# Side-chain changes in a nanobody against an HTH cro/C1-type domain-containing protein

The surface that the nanobody covered on its target, an HTH cro/C1-type domain-containing protein, had two parts. One was a pair of helical segments that mixed charged and hydrophobic side chains, and the other was a short strand near the C-terminus with backbone groups available for pairing. All structures and binding outcomes described here were computed, and none was measured.

Target sequence: MVRNPLTPEQIAAGRRLGARLRELRDDRPLGDVALGAGISPETLRKIETGRMPTPAFATIAALARALGVSLDDLALVLDAEVVRAG

Starting nanobody: EVQLVESGGGLVQPGRSLTLSCAASGFTFSSHAMGWYRQAPGKQRELVAAIKGTKTKYADSVKGRFTISRDNAKNSIYLQMNSLRPEDTALYYCALILLWEFGDSDVVLVYWGQGTQVTVSS

Predicted structure:
Amino acid sequence: MVRNPLTPEQIAAGRRLGARLRELRDDRPLGDVALGAGISPETLRKIETGRMPTPAFATIAALARALGVSLDDLALVLDAEVVRAG
Amino acid sequence: EVQLVESGGGLVQPGRSLTLSCAASGFTFSSHAMGWYRQAPGKQRELVAAIKGTKTKYADSVKGRFTISRDNAKNSIYLQMNSLRPEDTALYYCALILLWEFGDSDVVLVYWGQGTQVTVSS
Repeated sequence: MVRNPLTPEQIAAGRRLGARLRELRDDRPLGDVALGAGISPETLRKIETGRMPTPAFATIAALARALGVSLDDLALVLDAEVVRAG
Repeated sequence: EVQLVESGGGLVQPGRSLTLSCAASGFTFSSHAMGWYRQAPGKQRELVAAIKGTKTKYADSVKGRFTISRDNAKNSIYLQMNSLRPEDTALYYCALILLWEFGDSDVVLVYWGQGTQVTVSS
């Protein structure tokens, strides 16, 4: 089965999610958060950098728990307005 | 659902002070950066001040005159505006800032309030 290519909007949403997860991780080591979420450090790096823009729901839920935030907080990036950094 | 409700705007004379308030709901307040932007007629919206935890950032044009503060117990941020000038006249927006000067681009992700008008005129 051939998967449809991701749209630019889907790719952008994934980059928003990844950037938000990276910001929430702050100064915690990537490996510690990945361990807490039950994923490899390489997988978390791909998610944070937008190289994996549509992670499985279970992965996102585990990351939310590891970072101490709600899924609703993570979802905020999807509807936020994009503006230039000032 | 994110709600940001600004208050405290008004008409004041140059040299006077105002305090803006923003009550926030619909998200985990303490986990996020918050800020004030302003938009003068015919101009683009610009960052005035932002706060993340205890760290603050100000536009050069307001440094030393404006102070942003945060009260997590009241889910509120404030902007103390002293020594107001006619060029401070603008619609002031409370903002939830989801990305703070990060990523591969110079953009941020923001939710806006409705804005409160500040007019500084003699």

Residues are numbered sequentially along each chain, not by an antibody scheme. In the starting model, the binder's third complementarity-determining region (CDR3) paired with the target strand, hydrogen-bonding through the backbones of binder Val108 and Val110 to target Val83 and Glu81. Binder Leu98, Leu99, Leu109 and Tyr111 lay against the helices. From CDR1, Thr28 and His32 reached target Asp73 and Arg20, while Lys52 of CDR2 met target Glu23. Each step was made on the working design, the best one up to that point, and compared with it.

1. W100N and L109K, both in CDR3, made predicted binding much weaker. Binder Leu109 had rested against target Arg16, Val77 and Val82, and Trp100 had made a backbone hydrogen bond to target Glu23. The variant could not be placed reliably, so its contacts are unknown. A lysine would plausibly be ill suited to a site between two valines and an arginine.

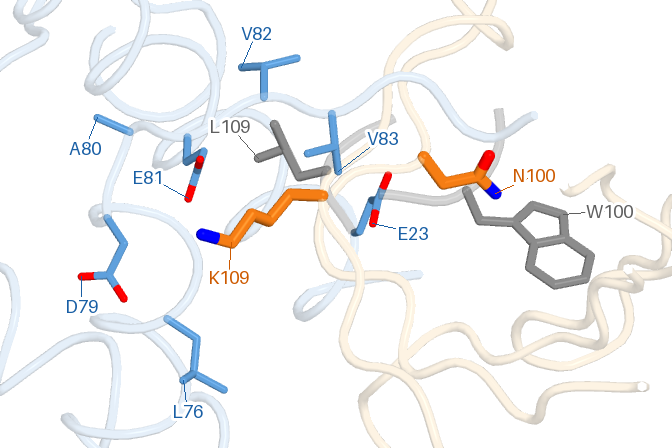
L109K and W100N are shown with target Glu23, Leu76 and Asp79 through Val83, with old side chains gray, new ones orange and target residues blue. Each close-up shows one of several predicted models, with close polar atoms joined by dashes; the text follows the consensus of the predictions, so the two can differ.

2. With W100R and D106Q, computed binding stayed about level. Binder Arg100 only grazed target Glu23, without the earlier backbone bond, and binder Leu99 lost contact with target Arg20. Gln106 kept the aspartate's main-chain bond to target Ala85, an interaction that needs no particular side chain. The starting sequence remained the working design.

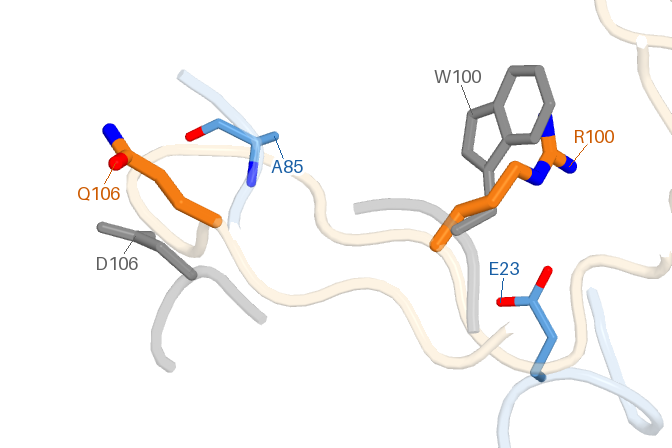
D106Q and W100R appear beside target Glu23 and Ala85.

3. Computed binding went sharply down with T28R and L109D. Binder Thr28 had hydrogen-bonded to target Asp73 through both side chain and backbone, and Leu109 had covered target Val77 and Val82. No dependable complex emerged. Burying a carboxylate against valines is costly because it must shed its water, although the CDR1 change could also have contributed.

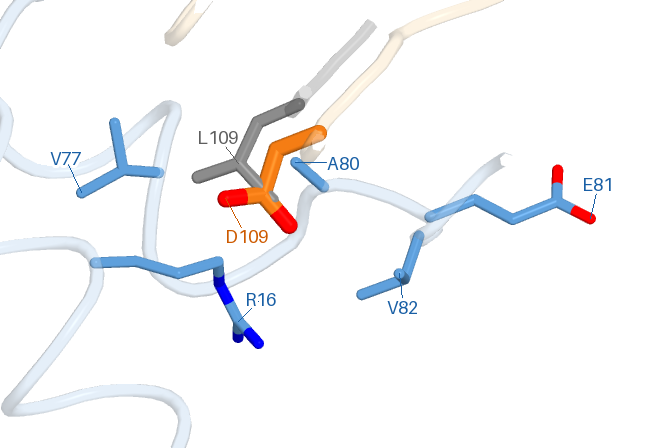
L109D is drawn among target Arg16, Val77, Ala80, Glu81 and Val82.

4. K52H with L98W left predicted binding far weaker. Binder Lys52 had formed a salt bridge with target Glu23, while Leu98 had sat against target Leu76 and Val77 and made a backbone bond to Arg20. The new arrangement was too uncertain to read. Histidine is shorter than lysine and mostly neutral, and tryptophan may have been too large for the leucine's space.

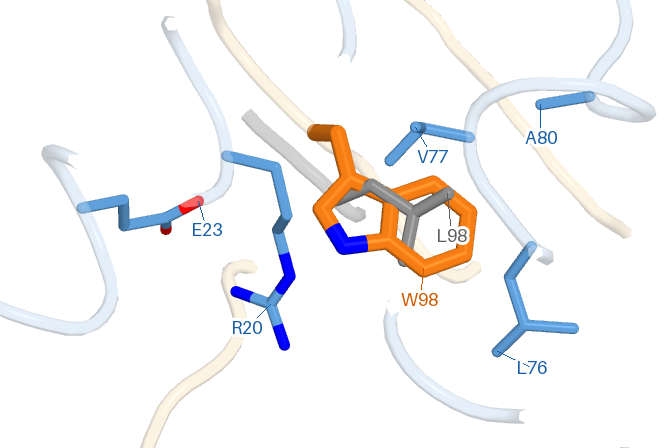
L98W is shown with target Arg20, Glu23, Leu76, Val77 and Ala80.

5. After L96V and L99D, computed binding fell steeply. Binder Leu96 had only brushed target Leu76, whereas Leu99 had leaned on target Ala19 and Arg20. With no trustworthy model of the variant, one can only infer that an aspartate gave up that nonpolar contact and brought negative charge near target Glu23.

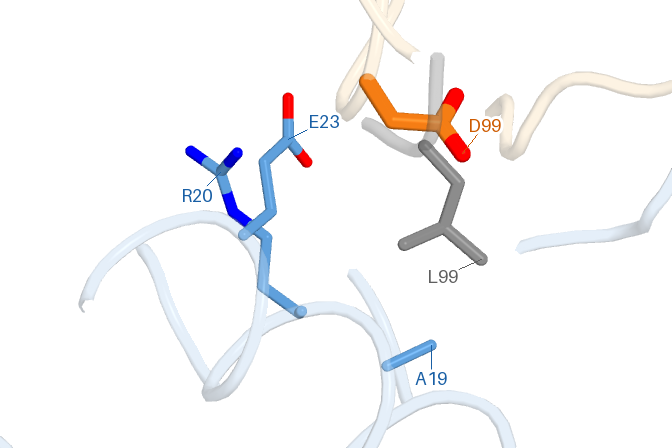
L99D appears next to target Ala19, Arg20 and Glu23.

6. V108I and Y111H left predicted binding essentially unchanged. Binder Ile108 preserved the backbone pairing with target Val83 and the contact with Ala85. His111, like the tyrosine, hydrogen-bonded to the backbone of target Leu76 and lay against Asp79 and Ala80, though it no longer nestled against Leu76. A smaller polar ring seemed adequate here, but neither change was kept.

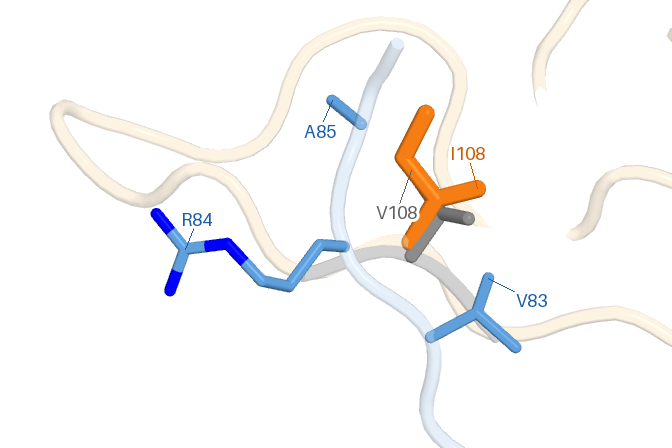
V108I is seen alongside target Val83, Arg84 and Ala85.

7. H32N and V107D made predicted binding stronger. Binder Asn32 retained the histidine's hydrogen bond to target Arg20. Val107 had touched only target Val82, but Asp107 also reached Arg84 and formed a salt bridge with it. Binder Thr28 lost its backbone bond to target Asp73. The new charge pair may have helped, though its effect was not isolated. Both changes entered the working design.

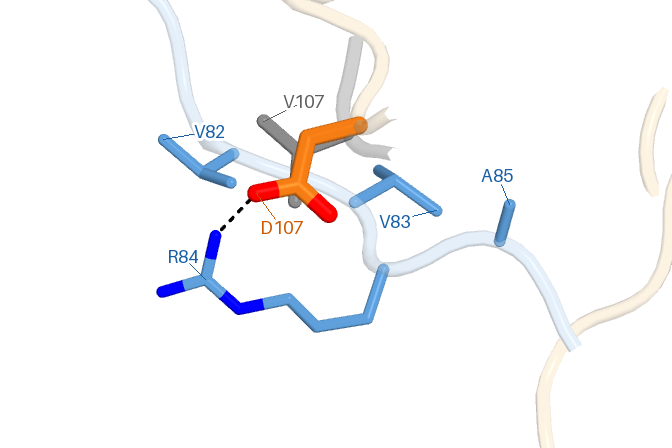
V107D is shown beside target Val82 through Ala85.

8. Computed binding held steady under D107Y and L109F. Binder Tyr107 traded the salt bridge for contact along target Val82, Val83 and Arg84, and Phe109 met target Arg16 and Val82 as the leucine had. Among other shifts, binder Phe102 reached target Arg22. Position 109 apparently had room for a larger hydrophobic group. The pair was not carried forward.

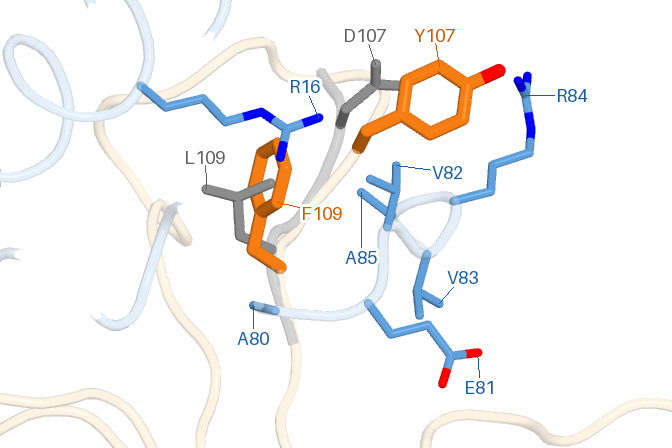
L109F and D107Y are drawn with target Arg16 and Ala80 through Ala85.

9. Predicted binding was weaker with K52V and Y111W. Binder Val52, short and uncharged, lost the salt bridge to target Glu23 and found no lasting contact in its place. Trp111 reproduced the tyrosine's interactions, while binder Asp107 lost its salt bridge to target Arg84. The missing charge pairs offer a likely explanation, but the bulkier ring cannot be excluded.

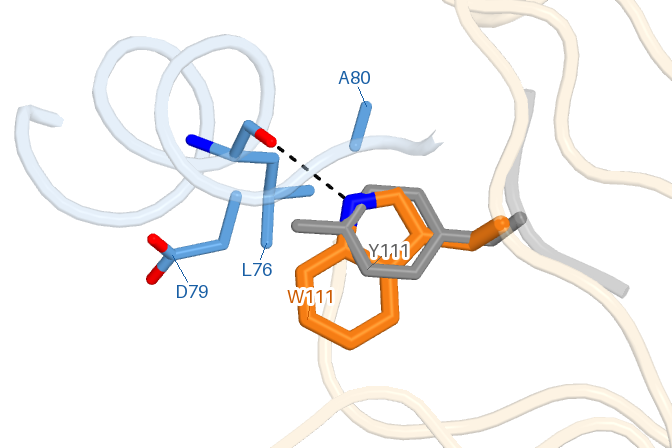
Y111W appears with target Leu76, Asp79 and Ala80.

10. W100F and V108P produced no appreciable shift in computed binding. Binder Phe100 made a backbone bond to target Glu23, where Trp100 in the working design had no consistent contact. Pro108 rested on target Val83 and kept the backbone bond to it. Proline has no amide hydrogen, so that bond presumably used its carbonyl. The working design stayed as it was.

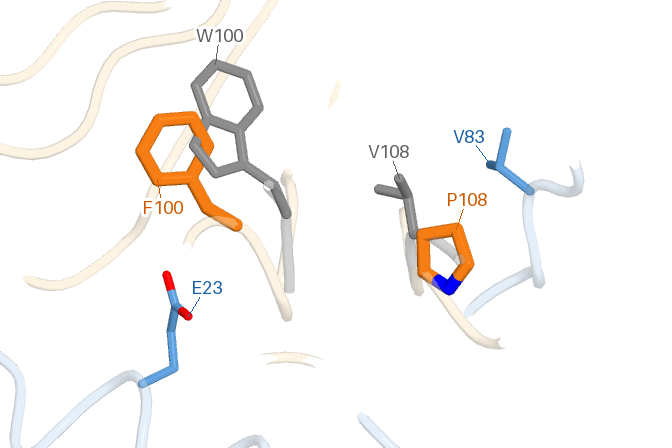
V108P and W100F are shown near target Glu23 and Val83.

11. With V108W and Y111L, computed binding went down. Binder Trp108 still paired with target Val83 and added contact with Ala85. Leu111 covered target Leu76, Asp79 and Ala80, but it had no polar group to replace the tyrosine's hydrogen bond to the Leu76 backbone. That loss is a reasonable suspect, although the tryptophan was never tested alone.

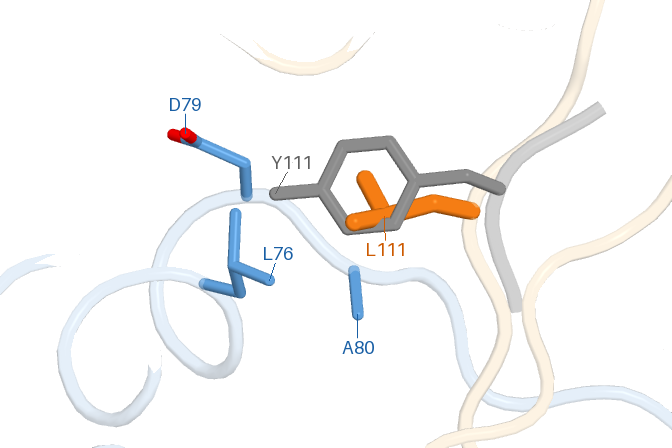
Y111L is drawn beside target Leu76, Asp79 and Ala80.

12. F27V and Y111D gave much weaker predicted binding. Binder Phe27 had made only glancing contact with target Asp73 and Leu76, while Tyr111 had been seated against Leu76, Asp79 and Ala80. The prediction settled on no credible complex. An aspartate would remove the ring and put like charge near target Asp79, and the smaller residue at 27 might also have unsettled CDR1.

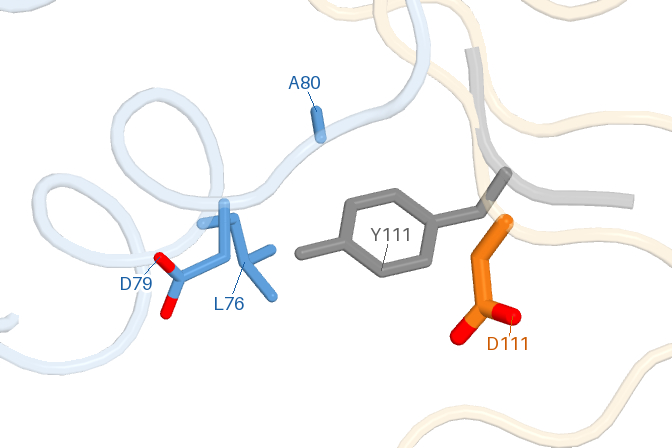
Y111D is seen with target Leu76, Asp79 and Ala80.

13. S31I and D107W sent computed binding sharply up. Binder Ser31 had lacked a stable partner, whereas Ile31 pressed against target Asp73. Trp107 gave up the salt bridge and spread over target Val82, Val83 and Arg84. Binder Trp100 regained its backbone bond to target Glu23, and Phe102 met target Arg22. Extra buried surface at either changed position could account for the gain, and both changes joined the working design.

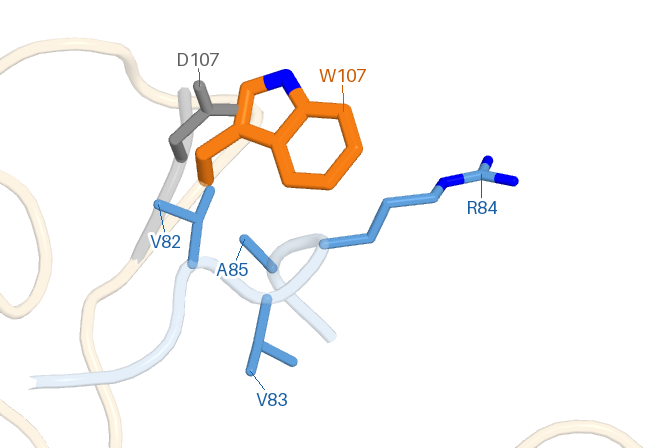
D107W is shown along target Val82 through Ala85.

14. Predicted binding became far weaker on making F27S and L96K. Binder Phe27 had by now settled against target Leu76, but Ser27 instead hydrogen-bonded to target Asp73 and the Ser70 backbone. Lys96, like the leucine, scarcely reached Leu76. The binder shifted, so that its Thr28 met target Arg20 and Leu24, and its Leu99 and Trp100 lost their backbone bonds to target Glu23. The new polar contacts apparently could not offset the disturbed fit.

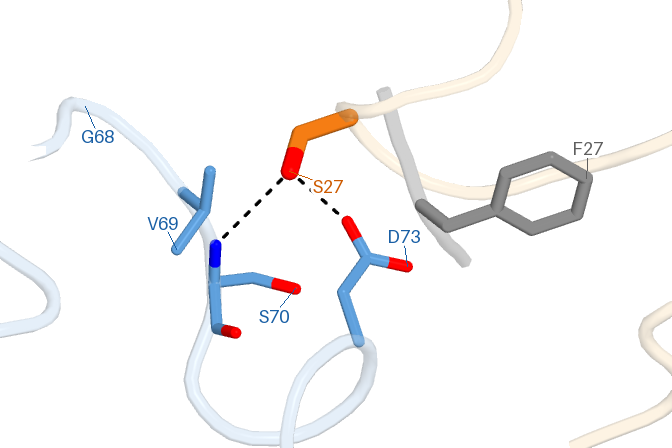
F27S is shown with target Gly68, Val69, Ser70 and Asp73, with the earlier binder superposed on the new model.

15. W100L and W107D made predicted binding stronger. Binder Leu100 only skimmed target Glu23, without the tryptophan's backbone bond, and Asp107 made just faint contact with target Val82 through Ala85. Binder Lys52 fitted more snugly against Glu23, while Phe102 left target Arg22. These contacts do not explain the gain. Both changes were carried into the working design, returning position 107 to aspartate.

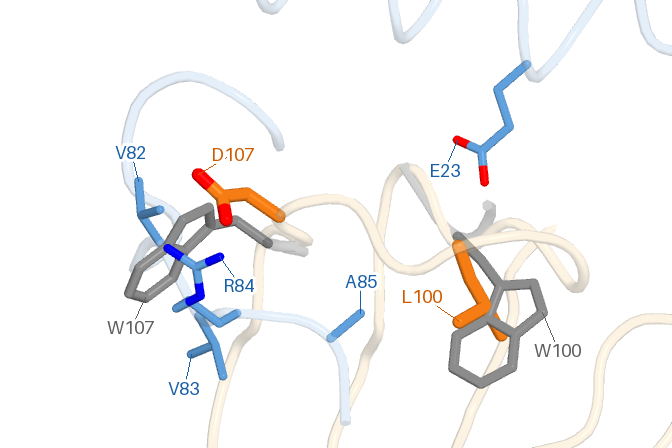
W107D and W100L appear with target Glu23 and Val82 through Ala85.

16. Computed binding dropped a long way with V108L and Y111I. Binder Leu108 kept the backbone bond to target Val83 but lost the side-chain contact. Ile111 stayed against target Leu76, Asp79 and Ala80 without the hydrogen bond, echoing step 11. Other contacts rearranged too, with binder Phe27 leaving Leu76. The pattern suggests that nonpolar bulk alone was insufficient at 111, although position 108 changed in both steps.

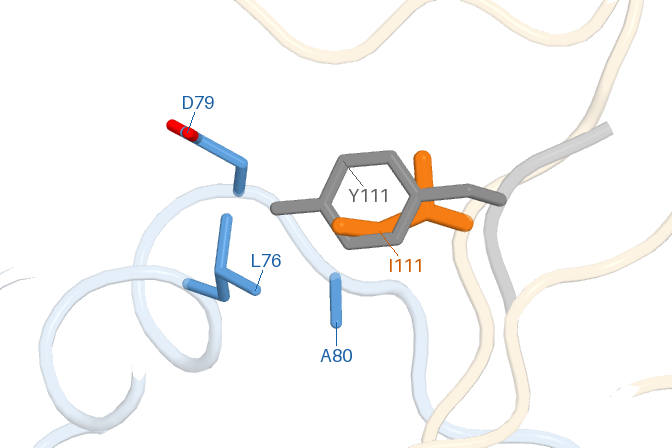
Y111I is drawn with target Leu76, Asp79 and Ala80.

17. K52R together with V108P weakened predicted binding. Binder Arg52 maintained the salt bridge with target Glu23, and Pro108 maintained both pairing and contact with target Val83, so the contacts offer no explanation. Proline had been tolerated in step 10, which points tentatively to the arginine, but the surrounding sequence had changed since then.

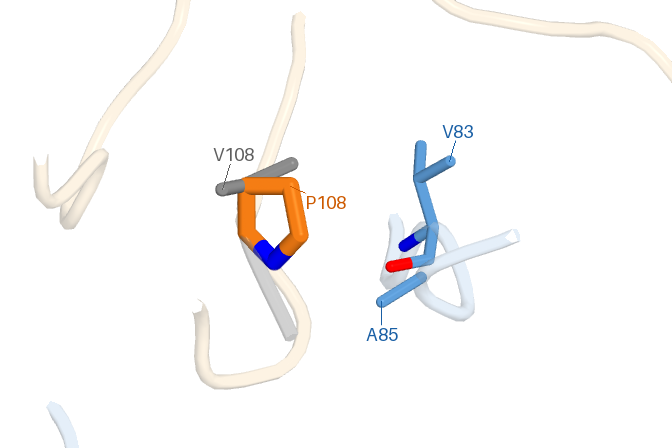
V108P is seen beside target Val83 and Ala85.

18. With S105M and L109K, predicted binding was much weaker. Binder Met105 kept little of the serine's contact with target Ala85. Lys109 lost the leucine's contact with target Val77 and placed its positive charge close to target Arg16. Binder Phe27 and Tyr111 also slipped off target Leu76 and Asp79, respectively. Repulsion and the cost of burying a charge are likely causes, and the latter would also fit the aspartate in step 3.

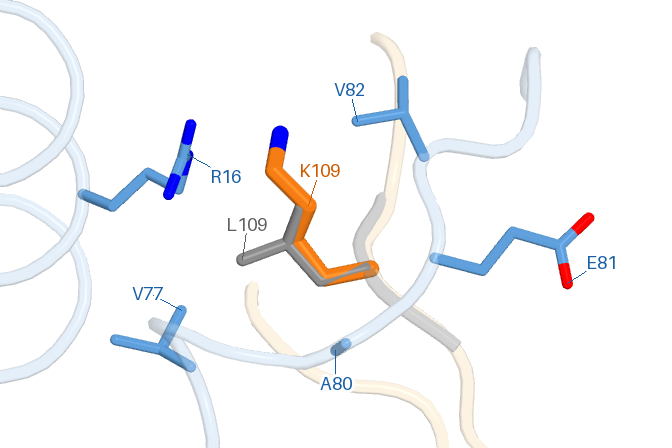
L109K is shown among target Arg16, Val77, Ala80, Glu81 and Val82.

19. T54R and D106E left computed binding about where it was. Neither threonine nor arginine at binder position 54 engaged the target consistently, and Glu106, like the aspartate, made only passing contact with target Ala85. Both positions seemed too peripheral for these changes to matter, and neither change was adopted.

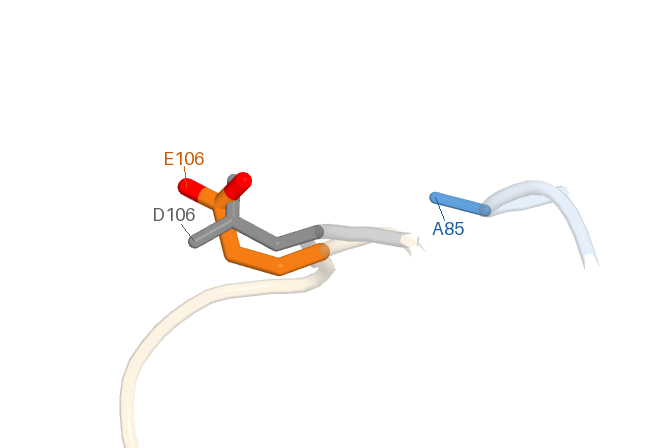
D106E appears next to target Ala85.

The best design overall was the one reached in step 15. It differed from the start by S31I, H32N, W100L and V107D, its predicted binding was much stronger, and its interface was modelled with confidence.

Final nanobody: EVQLVESGGGLVQPGRSLTLSCAASGFTFSINAMGWYRQAPGKQRELVAAIKGTKTKYADSVKGRFTISRDNAKNSIYLQMNSLRPEDTALYYCALILLLEFGDSDDVLVYWGQGTQVTVSS

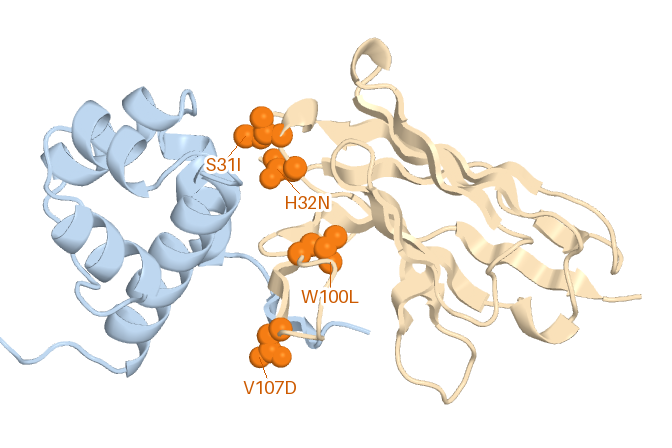
The whole final complex is shown with the target pale blue, the binder pale orange and the side chains that differ from the start as orange spheres.

For this target, the predictions favored a binder that paired with the C-terminal strand while covering the neighboring helices. Binder Val108 and Val110 supplied the backbone pairing, supported by framework Trp112 at target Glu81 and Val83. Binder Leu98, Leu99 and Leu109 supplied the hydrophobic cover, joined by Phe27 at target Leu76. Leucine or phenylalanine suited binder position 109, and position 111 did best with tyrosine or histidine, modest rings able to hydrogen-bond to the Leu76 backbone.

Around that core, the predictions favored binder Lys52 opposite target Glu23, Thr28 and Ile31 at target Asp73, and a hydrogen-bonding Asn32 at target Arg20. Binder positions 54, 100, 106 and 107 accepted varied side chains, with Leu100 and Asp107 in the best combination.

The choices to avoid were those that accompanied weaker predicted binding: charge at binder positions 96, 99 or 109, an aliphatic or acidic residue at 111, tryptophan at 98, a small residue at 27, and replacement of Lys52. Because the changes came in pairs, each preference is an inference, firmest where it recurred with different partners, as at 109 and 111.